# Side-chain changes in a minibinder against N-acylneuraminate cytidylyltransferase

The target was N-acylneuraminate cytidylyltransferase from Jejuia pallidilutea, possibly a single domain of it.

Target sequence: MNKILEDDIHSVESDIYLQTHSTNPLLKTETIDRAIEKMISVLERGENDSVFSVTKVQKRFYNADGTPMNHDPKMLTTQHLKPIYEENSCFYLFTKESFKSNNGRIGVNPFMFEIDKIESTDIDEPEDFKIAQVLYNITVN

Starting 82-residue minibinder: AYRTFILSFTLPNGRKLPVIVDDDDDEEVVLAALERIARRVLRRYPTPVKVRPTSRSDSSRRRRILRIINAFIEELRREERA

Predicted structure:
């Protein structure tokens, strides 16, 4: 992906690039608009060099050695967990400079843009396509 | 050579925004994504969407996808002017 994106950013001159995946049919255009506005804002304020989409996850995780990663195992509920944010690959906003500085679409100082889990739905198999159609009908209506 | 499609927009502040959409083996998935992005731009930003014209060096599949999305964008422009 990065080599393809590097070729793309050299073929089309711009300050800001948006990369999105074709397999996220439920991603709302309004969410993309808000992400674009966020990117412009953080660049103008000098706060971040890039924006990428994430899903907030509040679950118990363990390291490979069996130690807790993000929780006290004595706490019985998940509502008090410190969240972990999962890269969901729905969209990336970056510059030539941020791409070069960190060799990729996520810069050295990225803003994590949280989106709804339904919007992050990905189509990998034919049955995923049917599931996405059902979700689309529910969310559009 | 590329496994991406690029739709370029001009935002209200005059800033360009190339939107890079990755390809997929399922052509329907790719076309749905490109059409969704193009429709959003024409509804909010009436600035012309620039799509790369087809080239003889493109695969037949890529040329077909580009023809379809260009035709779709032109149809949306006719609807907006009506």
């Amino acid at each position: 992906m990065n080599k393809i994106l590097e070729d793309d950013i050299h073929s089309v001159e711009s300050d800001i690039y948006l990369q999105t995946h074709s397999t996220n049919p439920l991603l709302k255009t309004e969410t993309i608009d808000r992400a674009i506005e966020k990117m412009i804002s953080v660049l103008e304020r000098g706060e971040n060099d890039s924006v990428f989409s994430v899903t907030k996850v509040q679950k118990r995780f363990y390291n490979a050695d069996g130690t807790p990663m993000n929780h006290d195992p004595k706490m019985l509920t998940t509502q008090h967990l410190k969240p972990i944010y999962e890269e969901n690959s729905c969209f990336y906003l970056f510059t030539k400079e941020s791409f070069k500085s960190n060799n990729g679409r996520i810069g050295v100082n990225p803003f994590m843009f949280e989106i709804d889990k339904i919007e992050s739905t990905d189509i990998d198999e034919p049955e995923d396509f049917k599931i996405a159609q059902v979700l689309y009908n529910i969310t559009v209506n | 050579a590329y496994r991406t499609f690029i739709l370029s927009f001009t935002l209200p502040n005059g800033r360009k925004l190339p939107v890079i959409v990755d390809d997929d083996d399922d052509e329907e998935v790719v076309l749905a994504a490109l059409e969704r992005i193009a429709r959003r731009v024409l509804r909010r930003y009436p600035t012309p969407v620039k799509v790369r014209p087809t080239s003889r060096s493109d695969s037949s599949r890529r040329r077909r996808i580009l023809r379809i999305i260009n035709a779709f964008i032109e149809e949306l422009r006719r609807e907006e002017r009506a």

The site comprised the target's strand from Ile16 to Thr20, its flanking loops and neighbouring helices. The binder's second strand paired with this strand, while its first helix ran from target Ser22 towards target Asp33 and Glu37.

All structures and effects came from comparing computational predictions, and none was measured. Each round was judged against the best design so far, called the reference. Mutations were always combined, so individual explanations are inferences. Residues belong to the binder unless marked as the target's.

## The strands and the first helix

Round 1 combined Ile6 to Leu, Asp22 to Glu and Asp24 to Tyr, which weakened the predicted interaction. Leu6 kept target Val12 but lost target Asp8. The longer Glu22 reached target Met1 but gave up side-chain hydrogen bonds to target Ser22. Tyr24 packed against target Thr23 and bonded to the backbone of target Asp124, apparently without compensating.

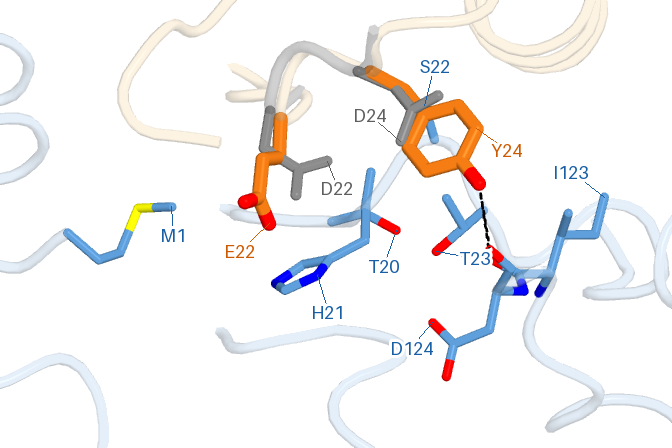
Asp22 to Glu and Asp24 to Tyr near target His21, Ser22, Thr23 and Asp124, with old side chains gray, new ones orange and target residues blue. Here and below, any dashes link polar atoms that lie close in one sampled model; the text goes by what most predictions agree on, which may be fewer bonds.

Round 2 tested Arg3 to Leu, Val29 to Ala and Arg44 to Met, and the predicted verdict was a large loss. Val29 had rested on target Ser22 and Thr23, and Arg44 had formed salt bridges with target Asp33 and Glu37, whereas Arg3 was peripheral. The mutant could not be placed reliably, leaving its contacts unknown.

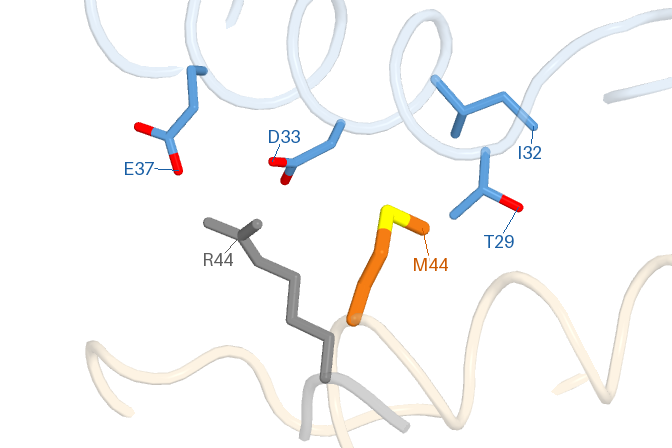
Arg44 to Met, with target Asp33 and Glu37.

In round 3, Ile6 to Gly and Arg44 to Asn produced much weaker predicted binding. Again no dependable complex emerged. Glycine removed the side chain that had covered target Asp8 and Val12, and it may also have loosened the first strand. Asparagine may have been too short to reach target Glu37.

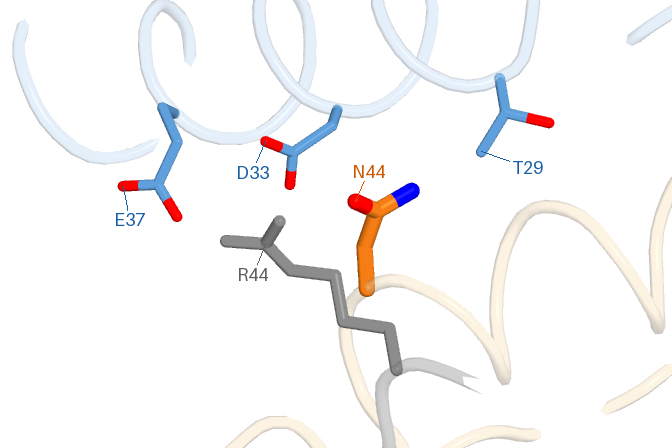
Arg44 to Asn, with target Thr29, Asp33 and Glu37.

Round 4 examined Ala33 to Glu and Arg36 to Ala, which severely impaired modelled binding. Glu33 still lay against target Ser22, but Ala36 lost the arginine's packing on target Pro25. Ile20 and Asp22 also lost their backbone pairing with target Thr20, suggesting that the helix mutations disturbed the adjoining strand.

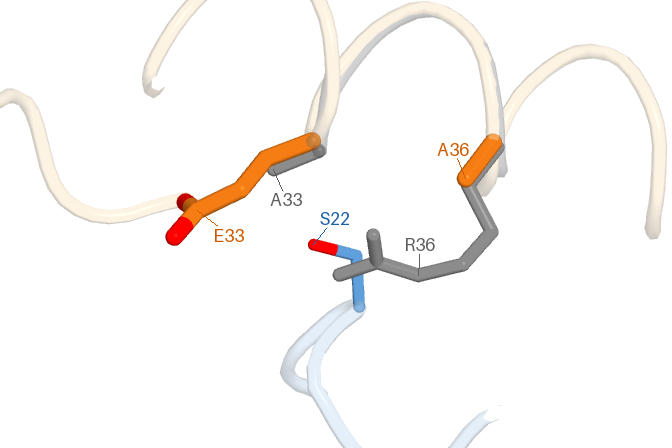
Arg36 to Ala and Ala33 to Glu near target Ser22, with the old binder laid onto the new pose.

## Around target Ser22 and Thr29

With Val29 to Leu and Arg40 to Leu in round 5, the reference was predicted to be outperformed. Leu29 extended valine's contacts to target Pro25 and Ile123. Leu40 gave up a hydrogen bond to target Thr29 and a salt bridge to target Asp33, but gained packing on target Ile32. Arg36 also bonded to the backbone of target Leu27. Nonpolar contact seemed to suit this face, and both mutations were carried forward.

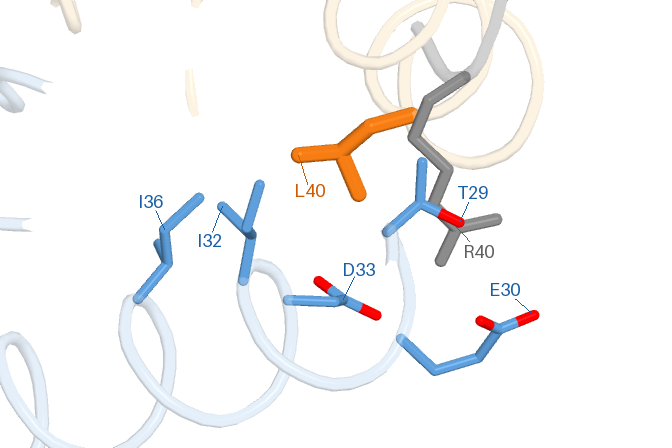
Arg40 to Leu, with target Thr29, Ile32 and Asp33.

Round 6 looked at Asp22 to Thr and Asp23 to Ile, and the prediction was reduced binding. Thr22 paired with the backbone of target Thr20 and Ser22 and bonded to target Gln19, but lost aspartate's side-chain bonds to target His21 and Ser22. Ile23, like its predecessor, only grazed the target.

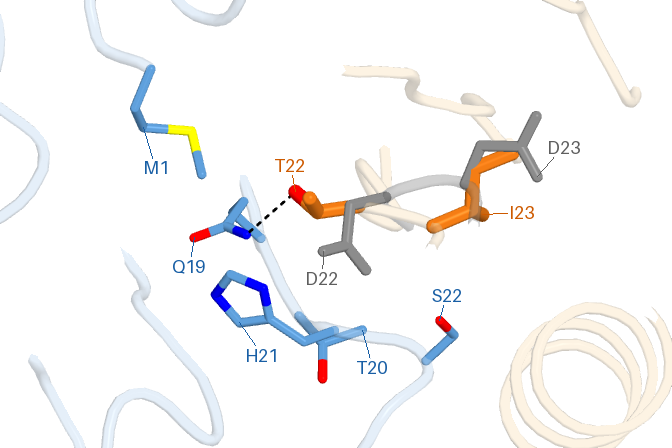
Asp22 to Thr and Asp23 to Ile, with target Gln19, His21 and Ser22.

In round 7, Val30 to Thr and Leu40 to Asp greatly weakened the predicted interaction. Position 30 remained marginal. Asp40 lost the packing on target Ile32 and put a negative charge beside target Asp33. Repulsion plausibly explained why the binder shifted, with Asp22 losing bonds to target Thr20 and His21.

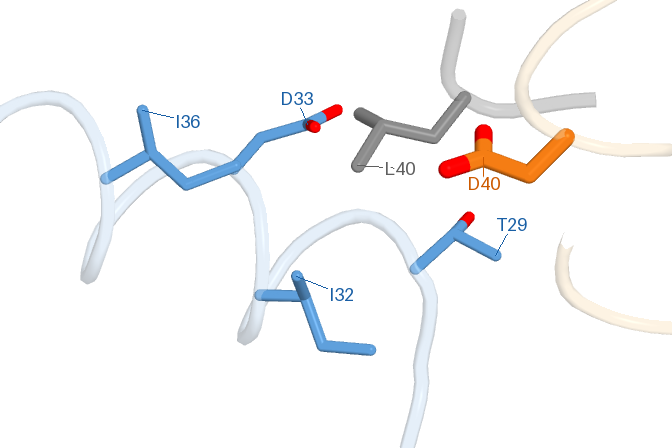
Leu40 to Asp, with target Thr29, Ile32 and Asp33.

## The periphery and the helical face

Round 8 tested Arg52 to Ala and Arg56 to Glu, and the computed verdict was neutral. Arg52 had only brushed target Ser11 and Val12, Arg56 had no persistent partner, and neither replacement engaged the target. The reference was retained.

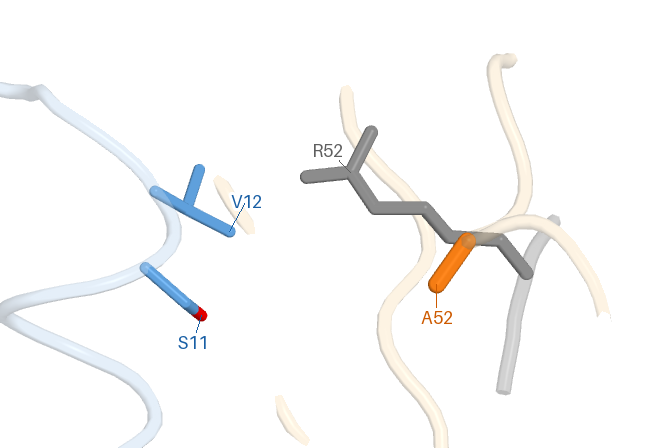
Arg52 to Ala, with target Ser11 and Val12.

In round 9, Lys16 to His and Leu29 to Ile left predicted binding essentially unaltered. His16 kept the backbone bond to target Ser14 and added a bond to the backbone of target Glu13. Ile29 lost target Pro25 but still packed on target Ser22, Thr23 and Ile123. The changes may have been small or offsetting, and neither was kept.

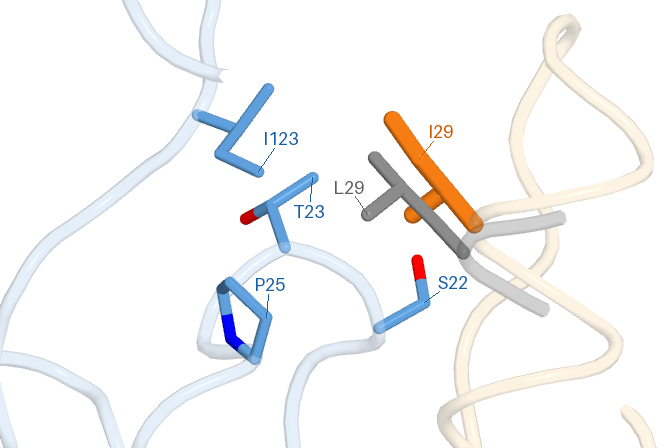
Leu29 to Ile, with target Ser22, Thr23, Pro25 and Ile123.

Round 10 examined Leu40 to Ala and Arg44 to Gln, which improved modelled binding. Ala40 still packed on target Thr29 and Ile32 but no longer met target Asp33. Gln44 replaced arginine's salt bridges with a hydrogen bond to target Glu37, showing that the charge was dispensable here. Smaller side chains may have let the binder settle, since Lys16 gained backbone pairing with target Ile16. This design became the reference.

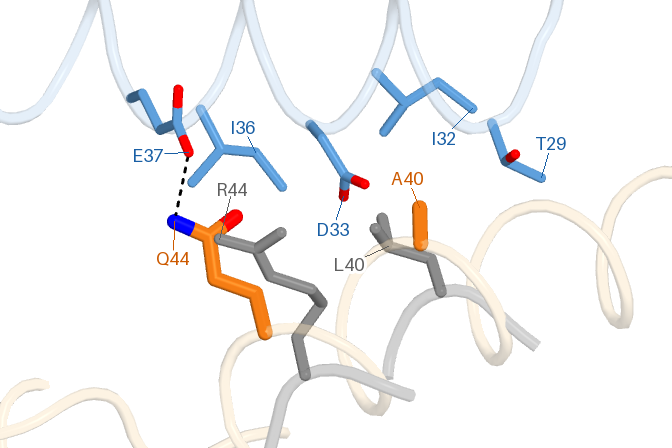
Leu40 to Ala and Arg44 to Gln, with target Thr29, Ile32, Asp33 and Glu37.

With Asp23 to Ile, Leu29 to Met and Arg39 to Phe in round 11, the reference was predicted to remain far the better binder. Ile23 gained packing on target Ser22. Met29, however, exchanged target Ser22 and Pro25 for Thr23, and Phe39 scarcely reached target Thr29, on which arginine had rested. The new pairing at position 16 disappeared, suggesting altered seating.

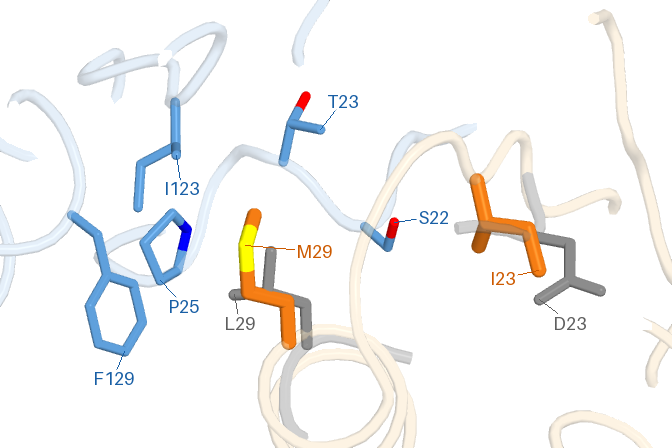
Leu29 to Met and Asp23 to Ile, with target Ser22, Thr23, Pro25 and Ile123.

## The paired strand and its neighbours

Round 12 looked at Lys16 to Phe and Ile20 to Thr, and the prediction was sharply reduced binding. Phe16 lost lysine's packing on target Glu13 and Ser14 and its pairing with target Asp15 and Ile16. Thr20 preserved its pairing and bonded to target Asp8, but offered target Leu5 a less hydrophobic partner. Either change could have contributed.

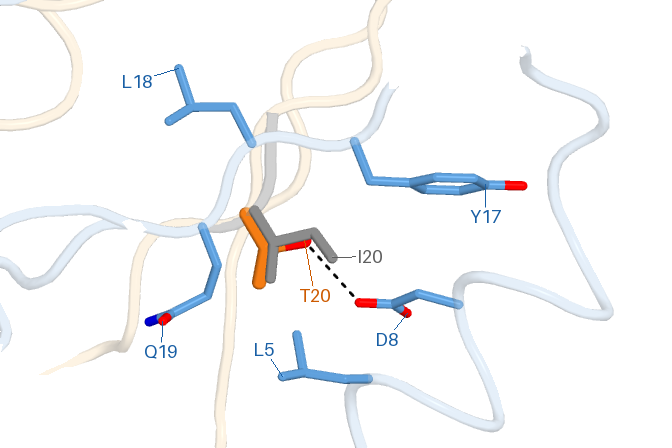
Ile20 to Thr, with target Leu5, Asp8, Leu18 and Gln19.

In round 13, Lys16 to Arg, Pro18 to Ala and Asp24 to Ser strengthened the predicted interaction. Arg16 added a salt bridge to target Asp15. Ala18 lost packing on target Val12 but supplied the backbone NH that proline lacks, and it paired with target Ile16 as well as Leu18. Ser24 turned a glancing contact with target Ser22 into a hydrogen bond. Although Asp22 lost bonds to target Gln19, Thr20 and His21, all three mutations were carried forward.

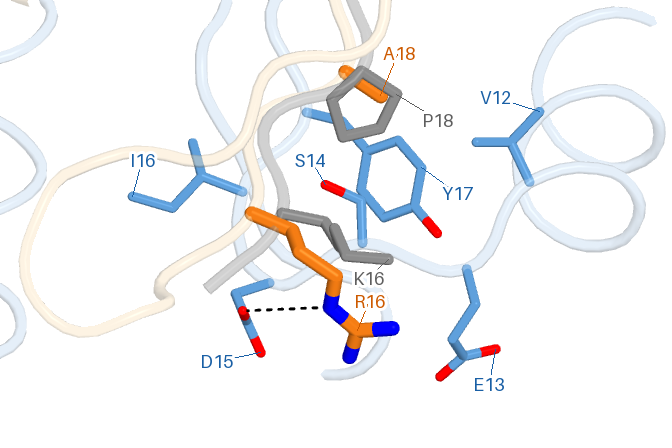
Lys16 to Arg and Pro18 to Ala, with target Ser14, Asp15, Ile16 and Tyr17.

Round 14 tested Ala18 to Arg and Val41 to Ile, and the predicted verdict was a loss. Arg18 kept the strand pairing and formed a salt bridge with target Asp15, while Ile41 gained packing on target Ile36. However, position 18 lost its bond to target Ser14, and Thr4 and Ile6 lost contacts with target Asp8. The added bulk may have displaced the first strand.

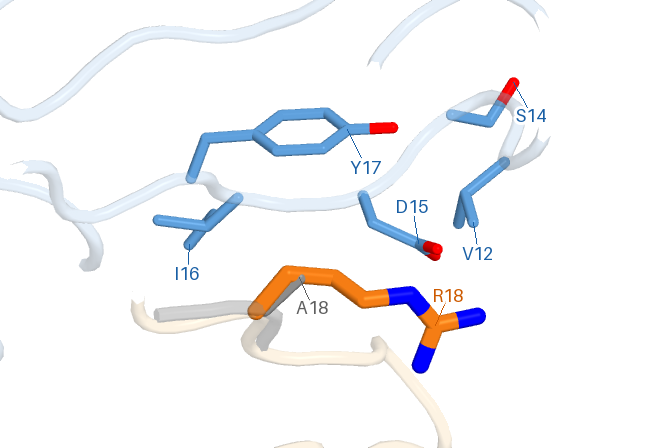
Ala18 to Arg, with target Ser14, Asp15, Ile16 and Tyr17.

In round 15, Arg16 to Lys and Ala40 to Ser produced weaker predicted binding. Lys16 retained the backbone bonds but lost the salt bridge to target Asp15 and the packing on target Glu13. Ser40 added hydrogen bonds to target Thr29 and Asp33, which may not have repaid the cost of removing water from its hydroxyl.

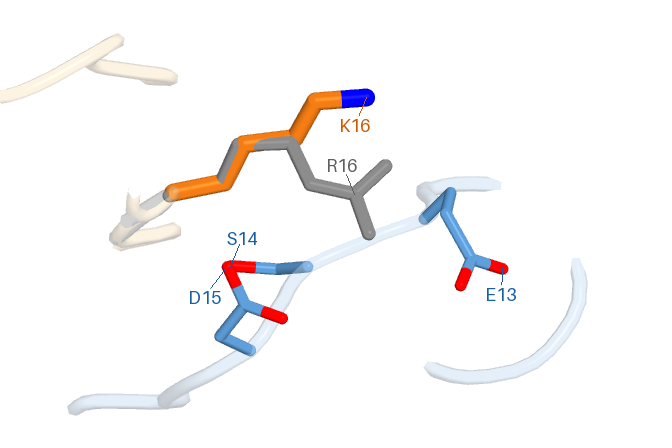
Arg16 to Lys, with target Glu13, Ser14 and Asp15.

## The target's acidic patches

Round 16 examined Val30 to Gln and Ala40 to Arg, which greatly impaired modelled binding. Gln30 bonded to target Ser22, while Asp22 lost its side-chain bond to that residue. Arg40 restored the salt bridge to target Asp33 but left target Ile32, and Arg15 lost its salt bridge to target Glu44. The result was consistent with position 40 preferring a nonpolar residue.

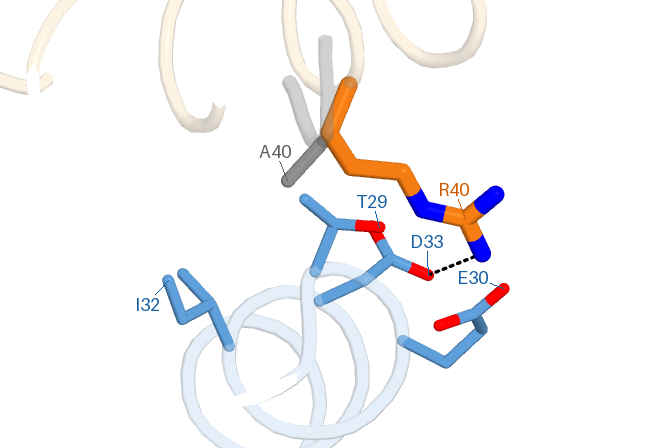
Ala40 to Arg, with target Thr29, Glu30, Ile32 and Asp33.

With Ile6 to Arg and Arg16 to Lys in round 17, the reference was predicted to remain the better binder. Arg6 touched target Val12 but lost target Asp8, despite their opposite charges. Lys16 again failed to form the salt bridge with target Asp15, suggesting that arginine's reach and shape mattered beyond its charge.

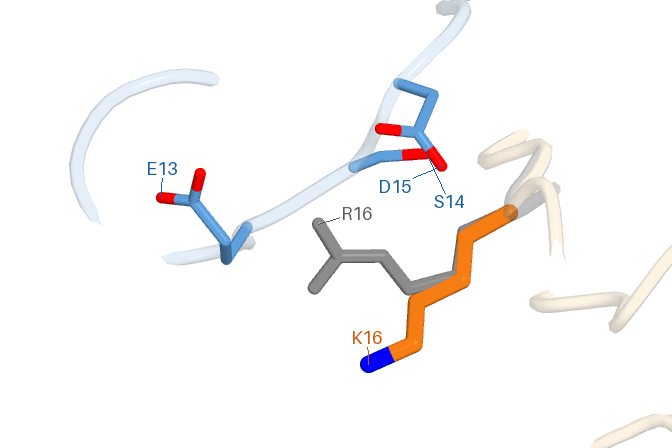
Arg16 to Lys beside target Glu13, Ser14 and Asp15.

Round 18 looked at Arg16 to Leu and Arg36 to His, and the prediction was reduced binding. Leu16 kept the backbone pairing but could form no salt bridge. The shorter His36 bonded to the backbone of target Leu27 and Thr29, losing arginine's bonds to target Asn24 and Pro25 and its packing on target Pro25, Leu27 and Ile32.

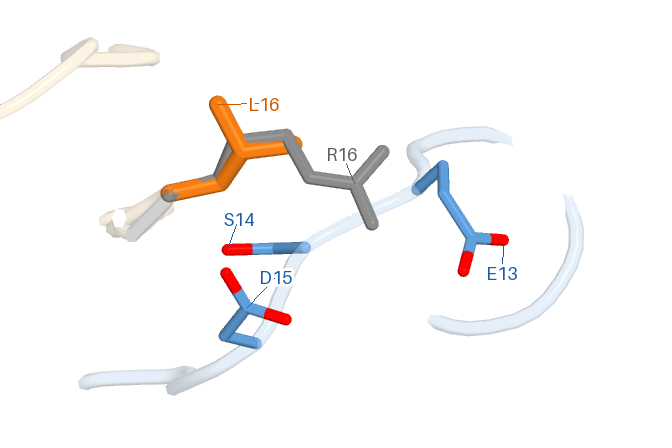
Arg16 to Leu, with target Glu13, Ser14 and Asp15.

## The resulting interface

The best design came from round 13 and carried Arg16, Ala18, Ser24, Leu29, Ala40 and Gln44. It was predicted to bind far better than the start, with a confidently modelled interface.

Final sequence: AYRTFILSFTLPNGRRLAVIVDDSDDEELVLAALERIARAVLRQYPTPVKVRPTSRSDSSRRRRILRIINAFIEELRREERA

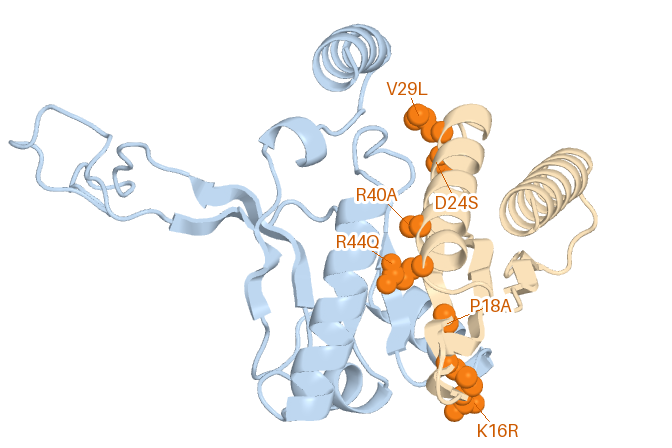
The final complex, with the target pale blue, the binder pale orange and side chains differing from the start as orange spheres.

The predictions favored backbone pairing with target Asp15, Ile16, Leu18 and Thr20. Along this strand they preferred arginine at binder position 16 for target Asp15, alanine at 18 with its free backbone NH, and isoleucine at 20 against target Leu5. Ile6 suited target Asp8 and Val12, while the short, polar Asp22 and Ser24 suited target Ser22.

On the helix, they favored leucine or isoleucine at 29 against target Ile123, arginine at 36 along the backbone of the target's loop, a small nonpolar residue at 40 against target Thr29 and Ile32, and glutamine at 44 for target Glu37. They argued against polar or charged residues at 40, especially an acid beside target Asp33, against shortening Arg36, and against adding bulk or salt bridges at the expense of existing packing.